The surface this antibody covered on MmcQ, a protein from an unclassified Variovorax, was mostly loops, with aromatic side chains lying among acidic and basic ones. Structures and outcomes here were computed rather than measured, with every effect resting on how a structure prediction model rated the interface.

Target: MSLKTAVMKSVKARYRTQPDHPWAKFPKYAVFRQKDSGKWYALFMTVQRTKLGLAGEGGVDVVNVKSRPEIVGSLRMKAGILPAYHMNKEHWVSALLDTTVPGKLVLELISDSFELTWGT

Starting Fv: VH: EVQLVQSGAEVKKPGESLKISCKGSGYTFTDGYIGWVRQMPGKGLEWMGIINPSDGDTRYSPSFQGQVTISADKSISTAYLQWSSLKASDTAMYYCARSHDNDRVLAFWGQGTLVTVSS VL: DIVMTQSPDSLAVSLGERATINCKSSQSLNQGFELGDELAWYQQKPGQPPKLLIYWASTRASGVPDRFSGSGSGTDFTLTISSLQAEDVAVYYCQQYTFYPFTFGQGTKVEIK

In silico complex, binder last:
């Protein structure tokens, strides 16, 4: 089971929600939204490593999560946490889902994003 | 081919109940949202709400919350719009529409059901 | 609720000329995603249900002619018909499907001049 699959399973169970797949061109991309507002709190993608400035060939799974702007810079100092791909970089980061970022930290980042977008 | 077939036109009196239907075919019914849209005579489009037939999750526009019930029976691939007590102001065309690719955009539309409520 | 305001309410355009319809939302529809916003355009001909033309602000729906294009982001969106055809006479609606409740613009009637 890939880290992406495990993380998505945990998110579905914890928040009792299903992702949307709003892009026909990217059927594997998945967005998780707050049920009440529709605000995004997690975007799962598979992105070519070269587009992320990474060594190696092929794609890598990533998740974009919202974070407080005052901590975005410090988060990006951690291995496997990058400027958000295709998302506002002031409020979002990308976390690699290739085990560079520990799965516990990935789930914590998603939980923080969920709390930041809840109720608004 | 994706099709949404709505039940026939209705002529009703104020205070009566009504349940109109929207039957989907040509796709897996639980693979998308069903939305309902009202269009009063000579007026624009009004979003009433959506339902996810897979789990029954339903959202209403505040203007319609408590005024109508949106439901689905996935065993017969059918969505419903229901009033417990019709008003003359409910006279309108009612469309159902299906999202595509588990998106919330209304890609495929039924033919509409005309509801006329008069004394 | 997000109010969608279209301009103009109606317009008349000569066959083969460009028609431009503007749609403005009362709040930004941007979720932080850089490749588009959840904004749709629909065409409704008399006696017919609406038909989806554009979604994600700029993506044409299947079977929609290339003369229809959508652009814009945030609060300001545009539907362009590059060369109006007789069959394009209709009412056009924008719709945000970003935040609940979803909302339509009031519509723009397009006629041949």
């Amino acid at each position: 089971m890939s880290l992406k699959t495990a993380v998505m399973k945990s998110v579905k169970a914890r928040y009792r929600t299903q992702p949307d797949h709003p892009w026909a061109k990217f059927p594997k991309y998945a967005v998780f939204r707050q049920k009440d507002s529709g605000k995004w709190y997690a975007l799962f993608m598979t992105v070519q490593r070269t587009k992320l400035g990474l060594a190696g060939e092929g794609g890598v799974d990533v998740v974009n999560v919202k974070s407080r702007p005052e901590i975005v810079g410090s988060l990006r100092m951690k291995a496997g946490i990058l400027p958000a791909y295709h998302m506002n970089k002031e409020h979002w980061v990308s976390a690699l889902l290739d085990t560079t970022v520990p799965g516990k930290l990935v789930l914590e980042l998603i939980s923080d994003s969920f709390e930041l977008t809840w109720g608004t | 081919e994706v099709q949404l077939v709505q039940s026939g036109a209705e002529v009703k009196k104020p205070g009566e109940s009504l349940k109109i239907s929207c039957k989907g075919s040509g796709y897996t019914f639980t693979d998308g949202y069903i939305g309902w849209v009202r269009q009063m005579p000579g007026k624009g489009l009004e979003w009433m709400g959506i339902i996810n037939p897979s789990d029954g999750d339903t959202r209403y526009s505040p203007s319609f919350q408590g005024q109508v019930t949106i439901s689905a029976d996935k065993s017969i691939s059918t969505a419903y719009l229901q009033w417990s007590s019709l008003k003359a102001s409910d006279t309108a065309m009612y469309y159902c529409a299906r999202s595509h690719d588990n998106d919330r955009v209304l890609a495929f539309w039924g033919q509409g059901t005309l509801v006329t409520v008069s004394s | 609720d997000i109010v969608m305001t279209q301009s103009p309410d109606s317009l008349a355009v000569s066959l083969g000329e460009r028609a431009t319809i503007n749609c403005k939302s009362s709040q930004s529809l941007n979720q932080g995603f850089e490749l588009g916003d959840e904004l749709a355009w629909y065409q409704q001909k008399p006696g017919q249900p609406p038909k989806l033309l554009i979604y994600w602000a700029s993506t044409r729906a299947s079977g929609v002619p290339d003369r229809f294009s959508g652009s814009g982001s945030g609060t300001d969106f545009t539907l362009t018909i590059s060369s109006l055809q007789a069959e394009d006479v209709a009412v056009y609606y924008c719709q945000q499907y970003t935040f609940y409740p979803f909302t339509f613009g009031q519509g723009t009637k397009v006629e041949i001049k």

Numbering runs sequentially along each chain. Antibody residues carry VH or VL, and all others belong to the target.

## VH H100D/VL T98A

The first variant, VH H100D/VL T98A, gave a predicted gain over the start. VH position 100, in CDR-H3, held no steady contact as either residue, and VL position 98, in CDR-L3, only grazed Arg33, Ser37 and Gly38 throughout. Elsewhere, VH Arg104 gained a salt bridge to Asp20 and VL Glu38 settled against Trp40, although VH Arg59 came near the like-charged Lys35. The benefit may have been indirect, and neither mutation could be credited alone. Both were carried forward.

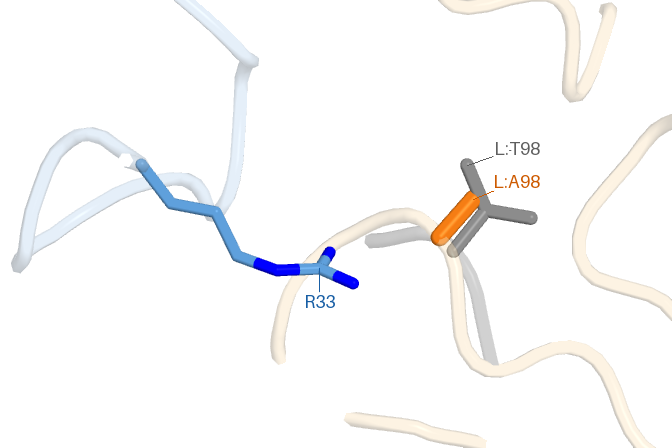
VL T98A beside Arg33, with the old side chain gray, the new one orange and target residues blue. Dashes in these pictures mark polar contacts in a single prediction; some don't hold up in repeat predictions, and the text doesn't count them.

## VH Y33D

With VH Y33D, computed binding fell sharply. The CDR-H1 tyrosine had hydrogen-bonded to Asp20, whereas aspartate made no lasting contact. It was probably too short, and it offered a negative charge where the target's carboxylate needed a donor.

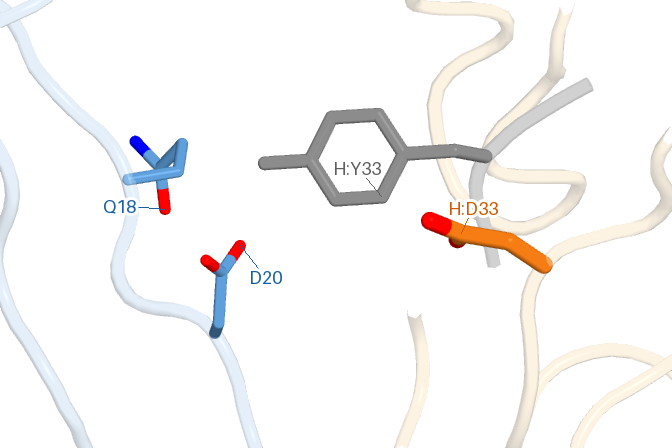
VH Y33D with Gln18 and Asp20.

## VL W56Y

VL W56Y was far less likely to bind, by the model. In CDR-L2, the tryptophan had rested against Pro22, Trp23 and Trp40. The variant could not be placed with confidence, so its contacts were unknown, but a single ring may have covered this broad patch too poorly.

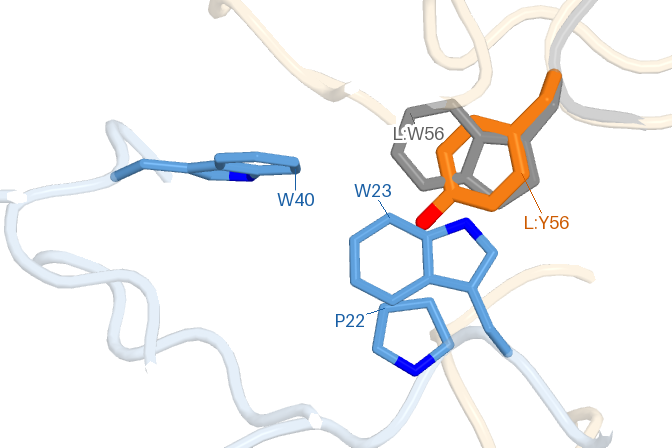
VL W56Y laid onto the earlier design's pose, with Pro22, Trp23 and Trp40.

## VH D101N

The modelled interaction got stronger with VH D101N. This CDR-H3 residue went from brushing His21 to brushing His21, Pro22 and Ala24, hardly enough to explain the result. Shedding a negative charge near the loop bearing Asp20 may have helped. The mutation joined the best design so far.

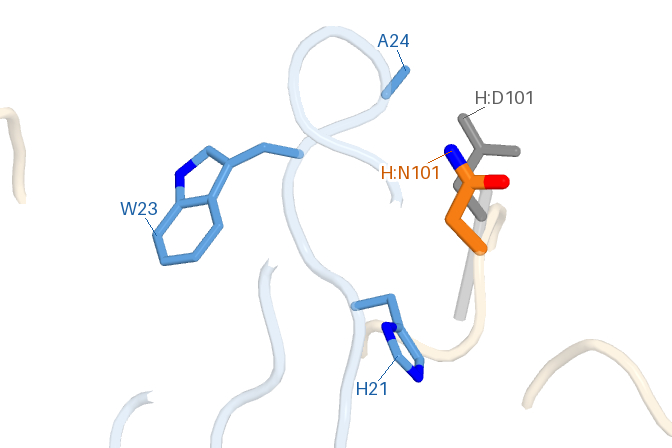
VH D101N with His21, Trp23 and Ala24.

## VH R104Q

VH R104Q brought a large predicted loss. The CDR-H3 arginine had formed a salt bridge with Asp20 while lying against Arg33, despite their shared charge. Glutamine still touched Asp20 and hydrogen-bonded to it, but the charge pair was gone, as was a bridge from VH Arg59 to Asp36. The attraction to Asp20 apparently outweighed any repulsion from Arg33.

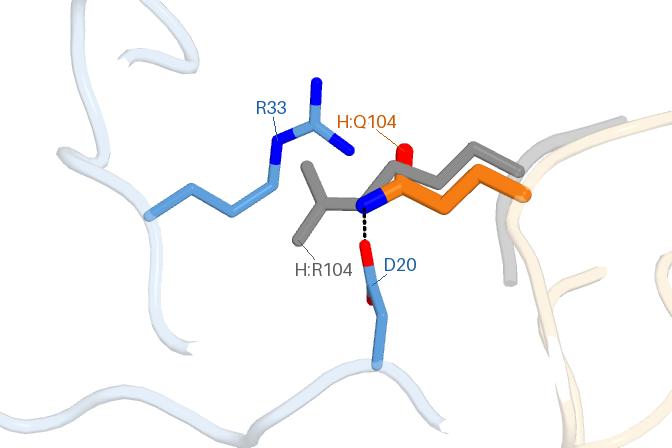
VH R104Q with Asp20 and Arg33.

## VH R59K/VL F33R

Computed binding dropped steeply for VH R59K/VL F33R. In CDR-H2, lysine stayed against Lys35 but lost arginine's hydrogen bond to that residue's backbone and its bridge to Asp36. In CDR-L1, phenylalanine had nestled among Trp23, Trp40, Leu43, His86 and Met87; arginine retained only Met87 and brought its charge close to Lys89.

VL Leu35 found new contacts with Trp23 and Phe26, but VL Gln31 and VL Gly32 lost hydrogen bonds, and VH Arg104 lost its salt bridge. A charge in a largely nonpolar pocket was a plausible cause, though the two mutations were not separated.

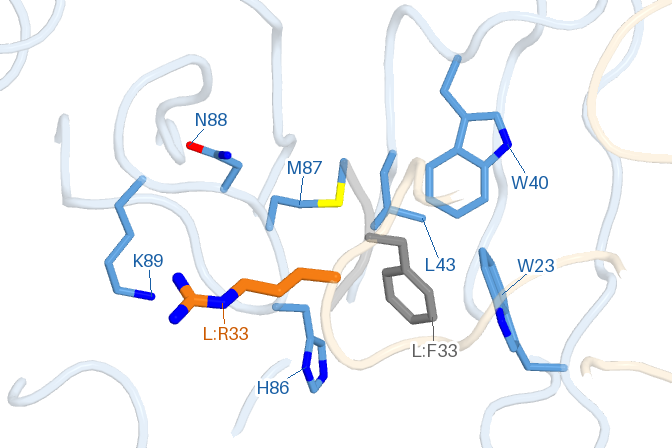
VL F33R with Trp23, Trp40, Leu43, His86, Met87, Asn88 and Lys89.

## VH R59Y/VL F33L

VH R59Y/VL F33L weakened the modelled interaction. Tyrosine merely skimmed Lys35 and Asp36, giving up arginine's polar bonds. Leucine kept Trp23, Trp40 and Met87 but no longer reached Leu43 or His86, and VL Leu35 also left His86. Either the missing charge or the less completely filled pocket could have been responsible.

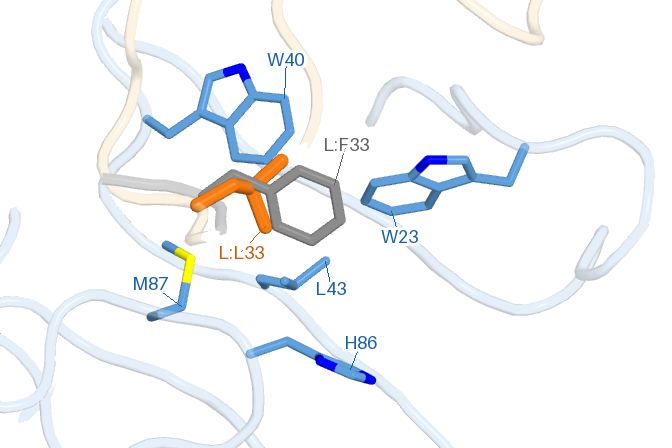
VL F33L with Trp23, Trp40, Leu43, His86 and Met87.

## VL Y55F

VL Y55F left computed binding about where it was. This framework tyrosine had only a glancing contact with Pro22, and phenylalanine had no steady one, so the hydroxyl seemed to matter little. The best design so far kept its tyrosine.

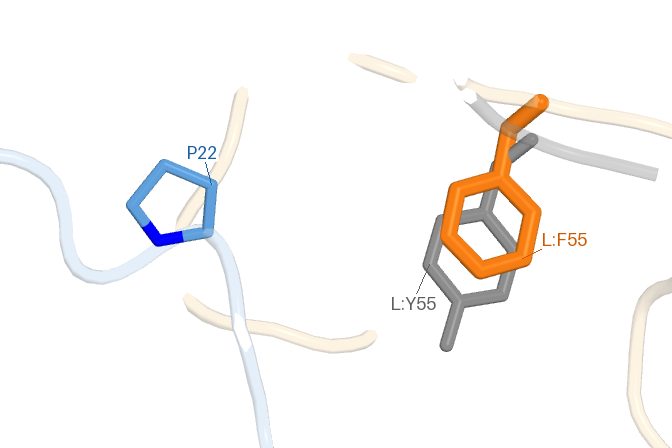
VL Y55F with Pro22.

## VH N102R

With VH N102R, the antibody was more likely to bind, by the model. The backbone hydrogen bond from this CDR-H3 position to His21 survived, and the longer arginine now also lay against His21. That added surface may have helped, as might a positive charge near Asp20, which the acidic VH Asp103 now approached. The arginine was carried forward.

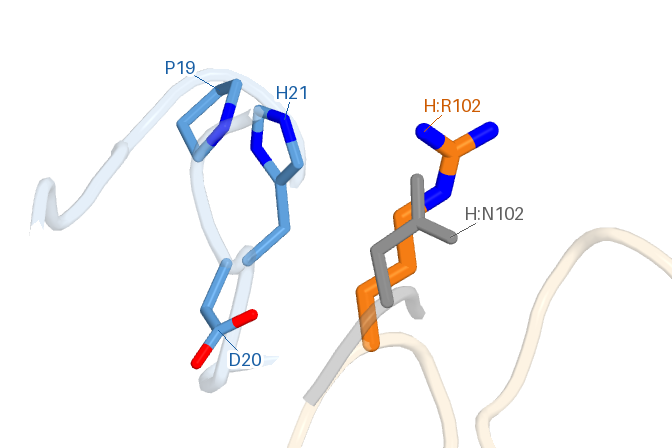
VH N102R with Pro19, Asp20 and His21.

## VH R59Y/VL F33I

A large predicted loss followed VH R59Y/VL F33I. Tyrosine again gave up the bridge to Asp36, while isoleucine kept all of phenylalanine's partners except Leu43. Contacts also shifted around VL Leu35, VL Tyr97 and VL Tyr100. A branched side chain may have fitted less well than a flat ring, but the contacts did not explain the size of the loss or apportion it.

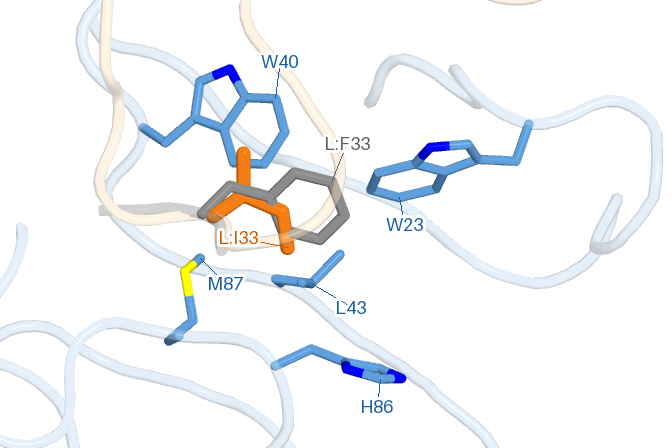
VL F33I with Trp23, Trp40, Leu43, His86 and Met87.

## VL E34M

Computed binding went down with VL E34M. Methionine preserved this CDR-L1 residue's backbone hydrogen bond to His86 and its packing against His86 and Met87. It could not replace glutamate's salt bridge to Lys89, which suggested that the charge itself was useful.

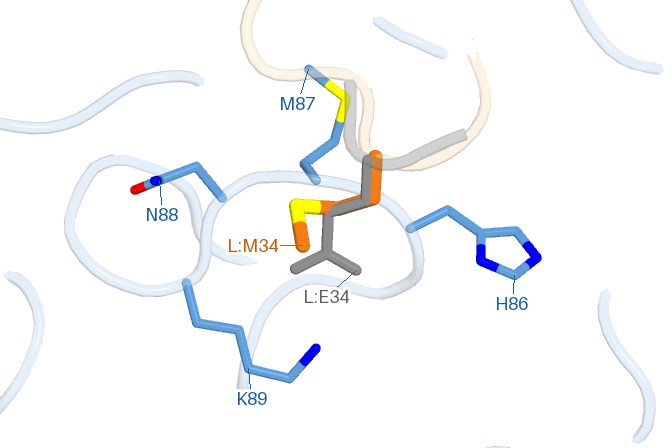
VL E34M with His86, Met87, Asn88 and Lys89.

## VL F33M/W56I

For VL F33M/W56I, the modelled interaction got weaker. Methionine reached all of phenylalanine's partners, while isoleucine held Pro22 and Trp23 but lost Trp40. Nearby, VL Leu35 gained Trp23 and VL Glu34 slipped off Met87. Reduced cover of Trp40 could account for the result, though methionine may also have been a poorer fit than the ring it replaced.

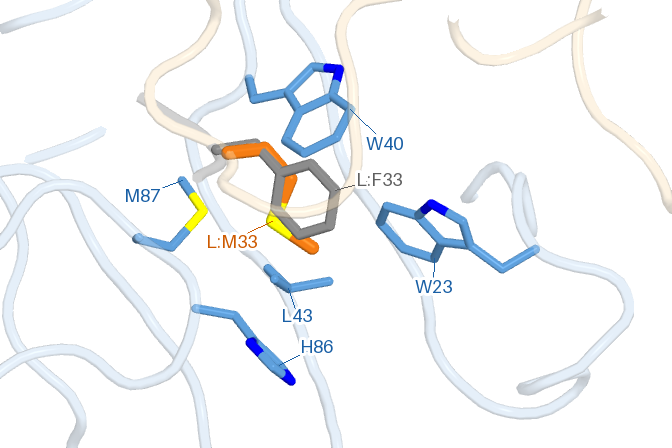
VL F33M with Trp23, Trp40, Leu43, His86 and Met87.

## VH R59D

VH R59D made binding less likely, by the model. Reversing the charge traded the salt bridge with Asp36 for one with Lys35. The two were evidently not equivalent, perhaps because the short aspartate brought its negative charge toward Asp36 as well.

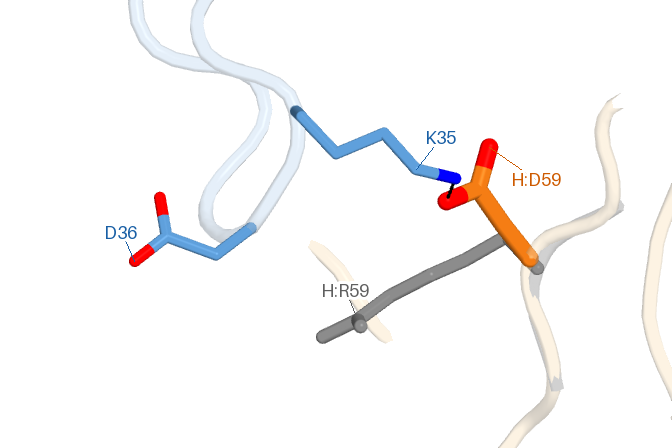
VH R59D with Lys35 and Asp36.

## VL G32I/F99W

VL G32I/F99W sent computed binding far down, and the model found no reliable placement for it. Previously, the CDR-L1 glycine had made a backbone hydrogen bond with Asn88, and the CDR-L3 phenylalanine had leaned on Lys39. Added bulk at either site could have caused crowding, or the loop may have needed glycine's flexibility.

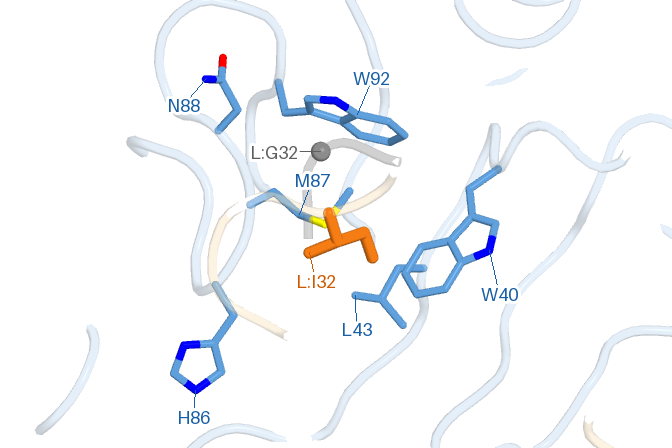
VL G32I laid onto the earlier design's pose, with Trp40, Leu43, His86, Met87, Asn88 and Trp92.

## What the target asked of a binder

The best design overall combined VH H100D/D101N/N102R with VL T98A. It had a confidently modelled interface and a large predicted gain over the start.

Final Fv: VH: EVQLVQSGAEVKKPGESLKISCKGSGYTFTDGYIGWVRQMPGKGLEWMGIINPSDGDTRYSPSFQGQVTISADKSISTAYLQWSSLKASDTAMYYCARSDNRDRVLAFWGQGTLVTVSS VL: DIVMTQSPDSLAVSLGERATINCKSSQSLNQGFELGDELAWYQQKPGQPPKLLIYWASTRASGVPDRFSGSGSGTDFTLTISSLQAEDVAVYYCQQYAFYPFTFGQGTKVEIK

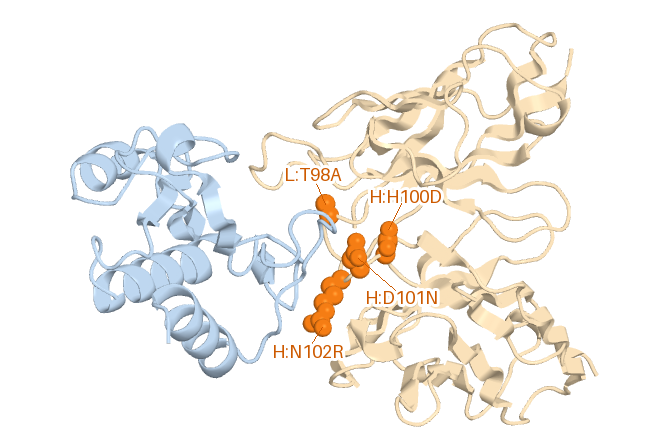
The final complex, with the target pale blue, the binder pale orange and side chains that differ from the start as orange spheres.

The predictions favored large aromatics over the patch around Trp23 and Trp40: VL Trp56 and, on evidence from paired mutations only, VL Phe33. Around that core they favored a hydrogen-bond donor at VH Tyr33 and a positive charge at VH Arg104, both facing Asp20, along with VH Arg59 for Asp36 and VL Glu34 for Lys89. Beside the His21 loop, they preferred neutral VH Asn101 and long, basic VH Arg102.

They argued against shrinking VL Trp56, neutralizing VH Arg104 or VL Glu34, and placing aspartate at VH 33 or VH 59. Less certainly, they also disfavored a charge at VL 33 and added bulk at VL 32 and VL 99 together.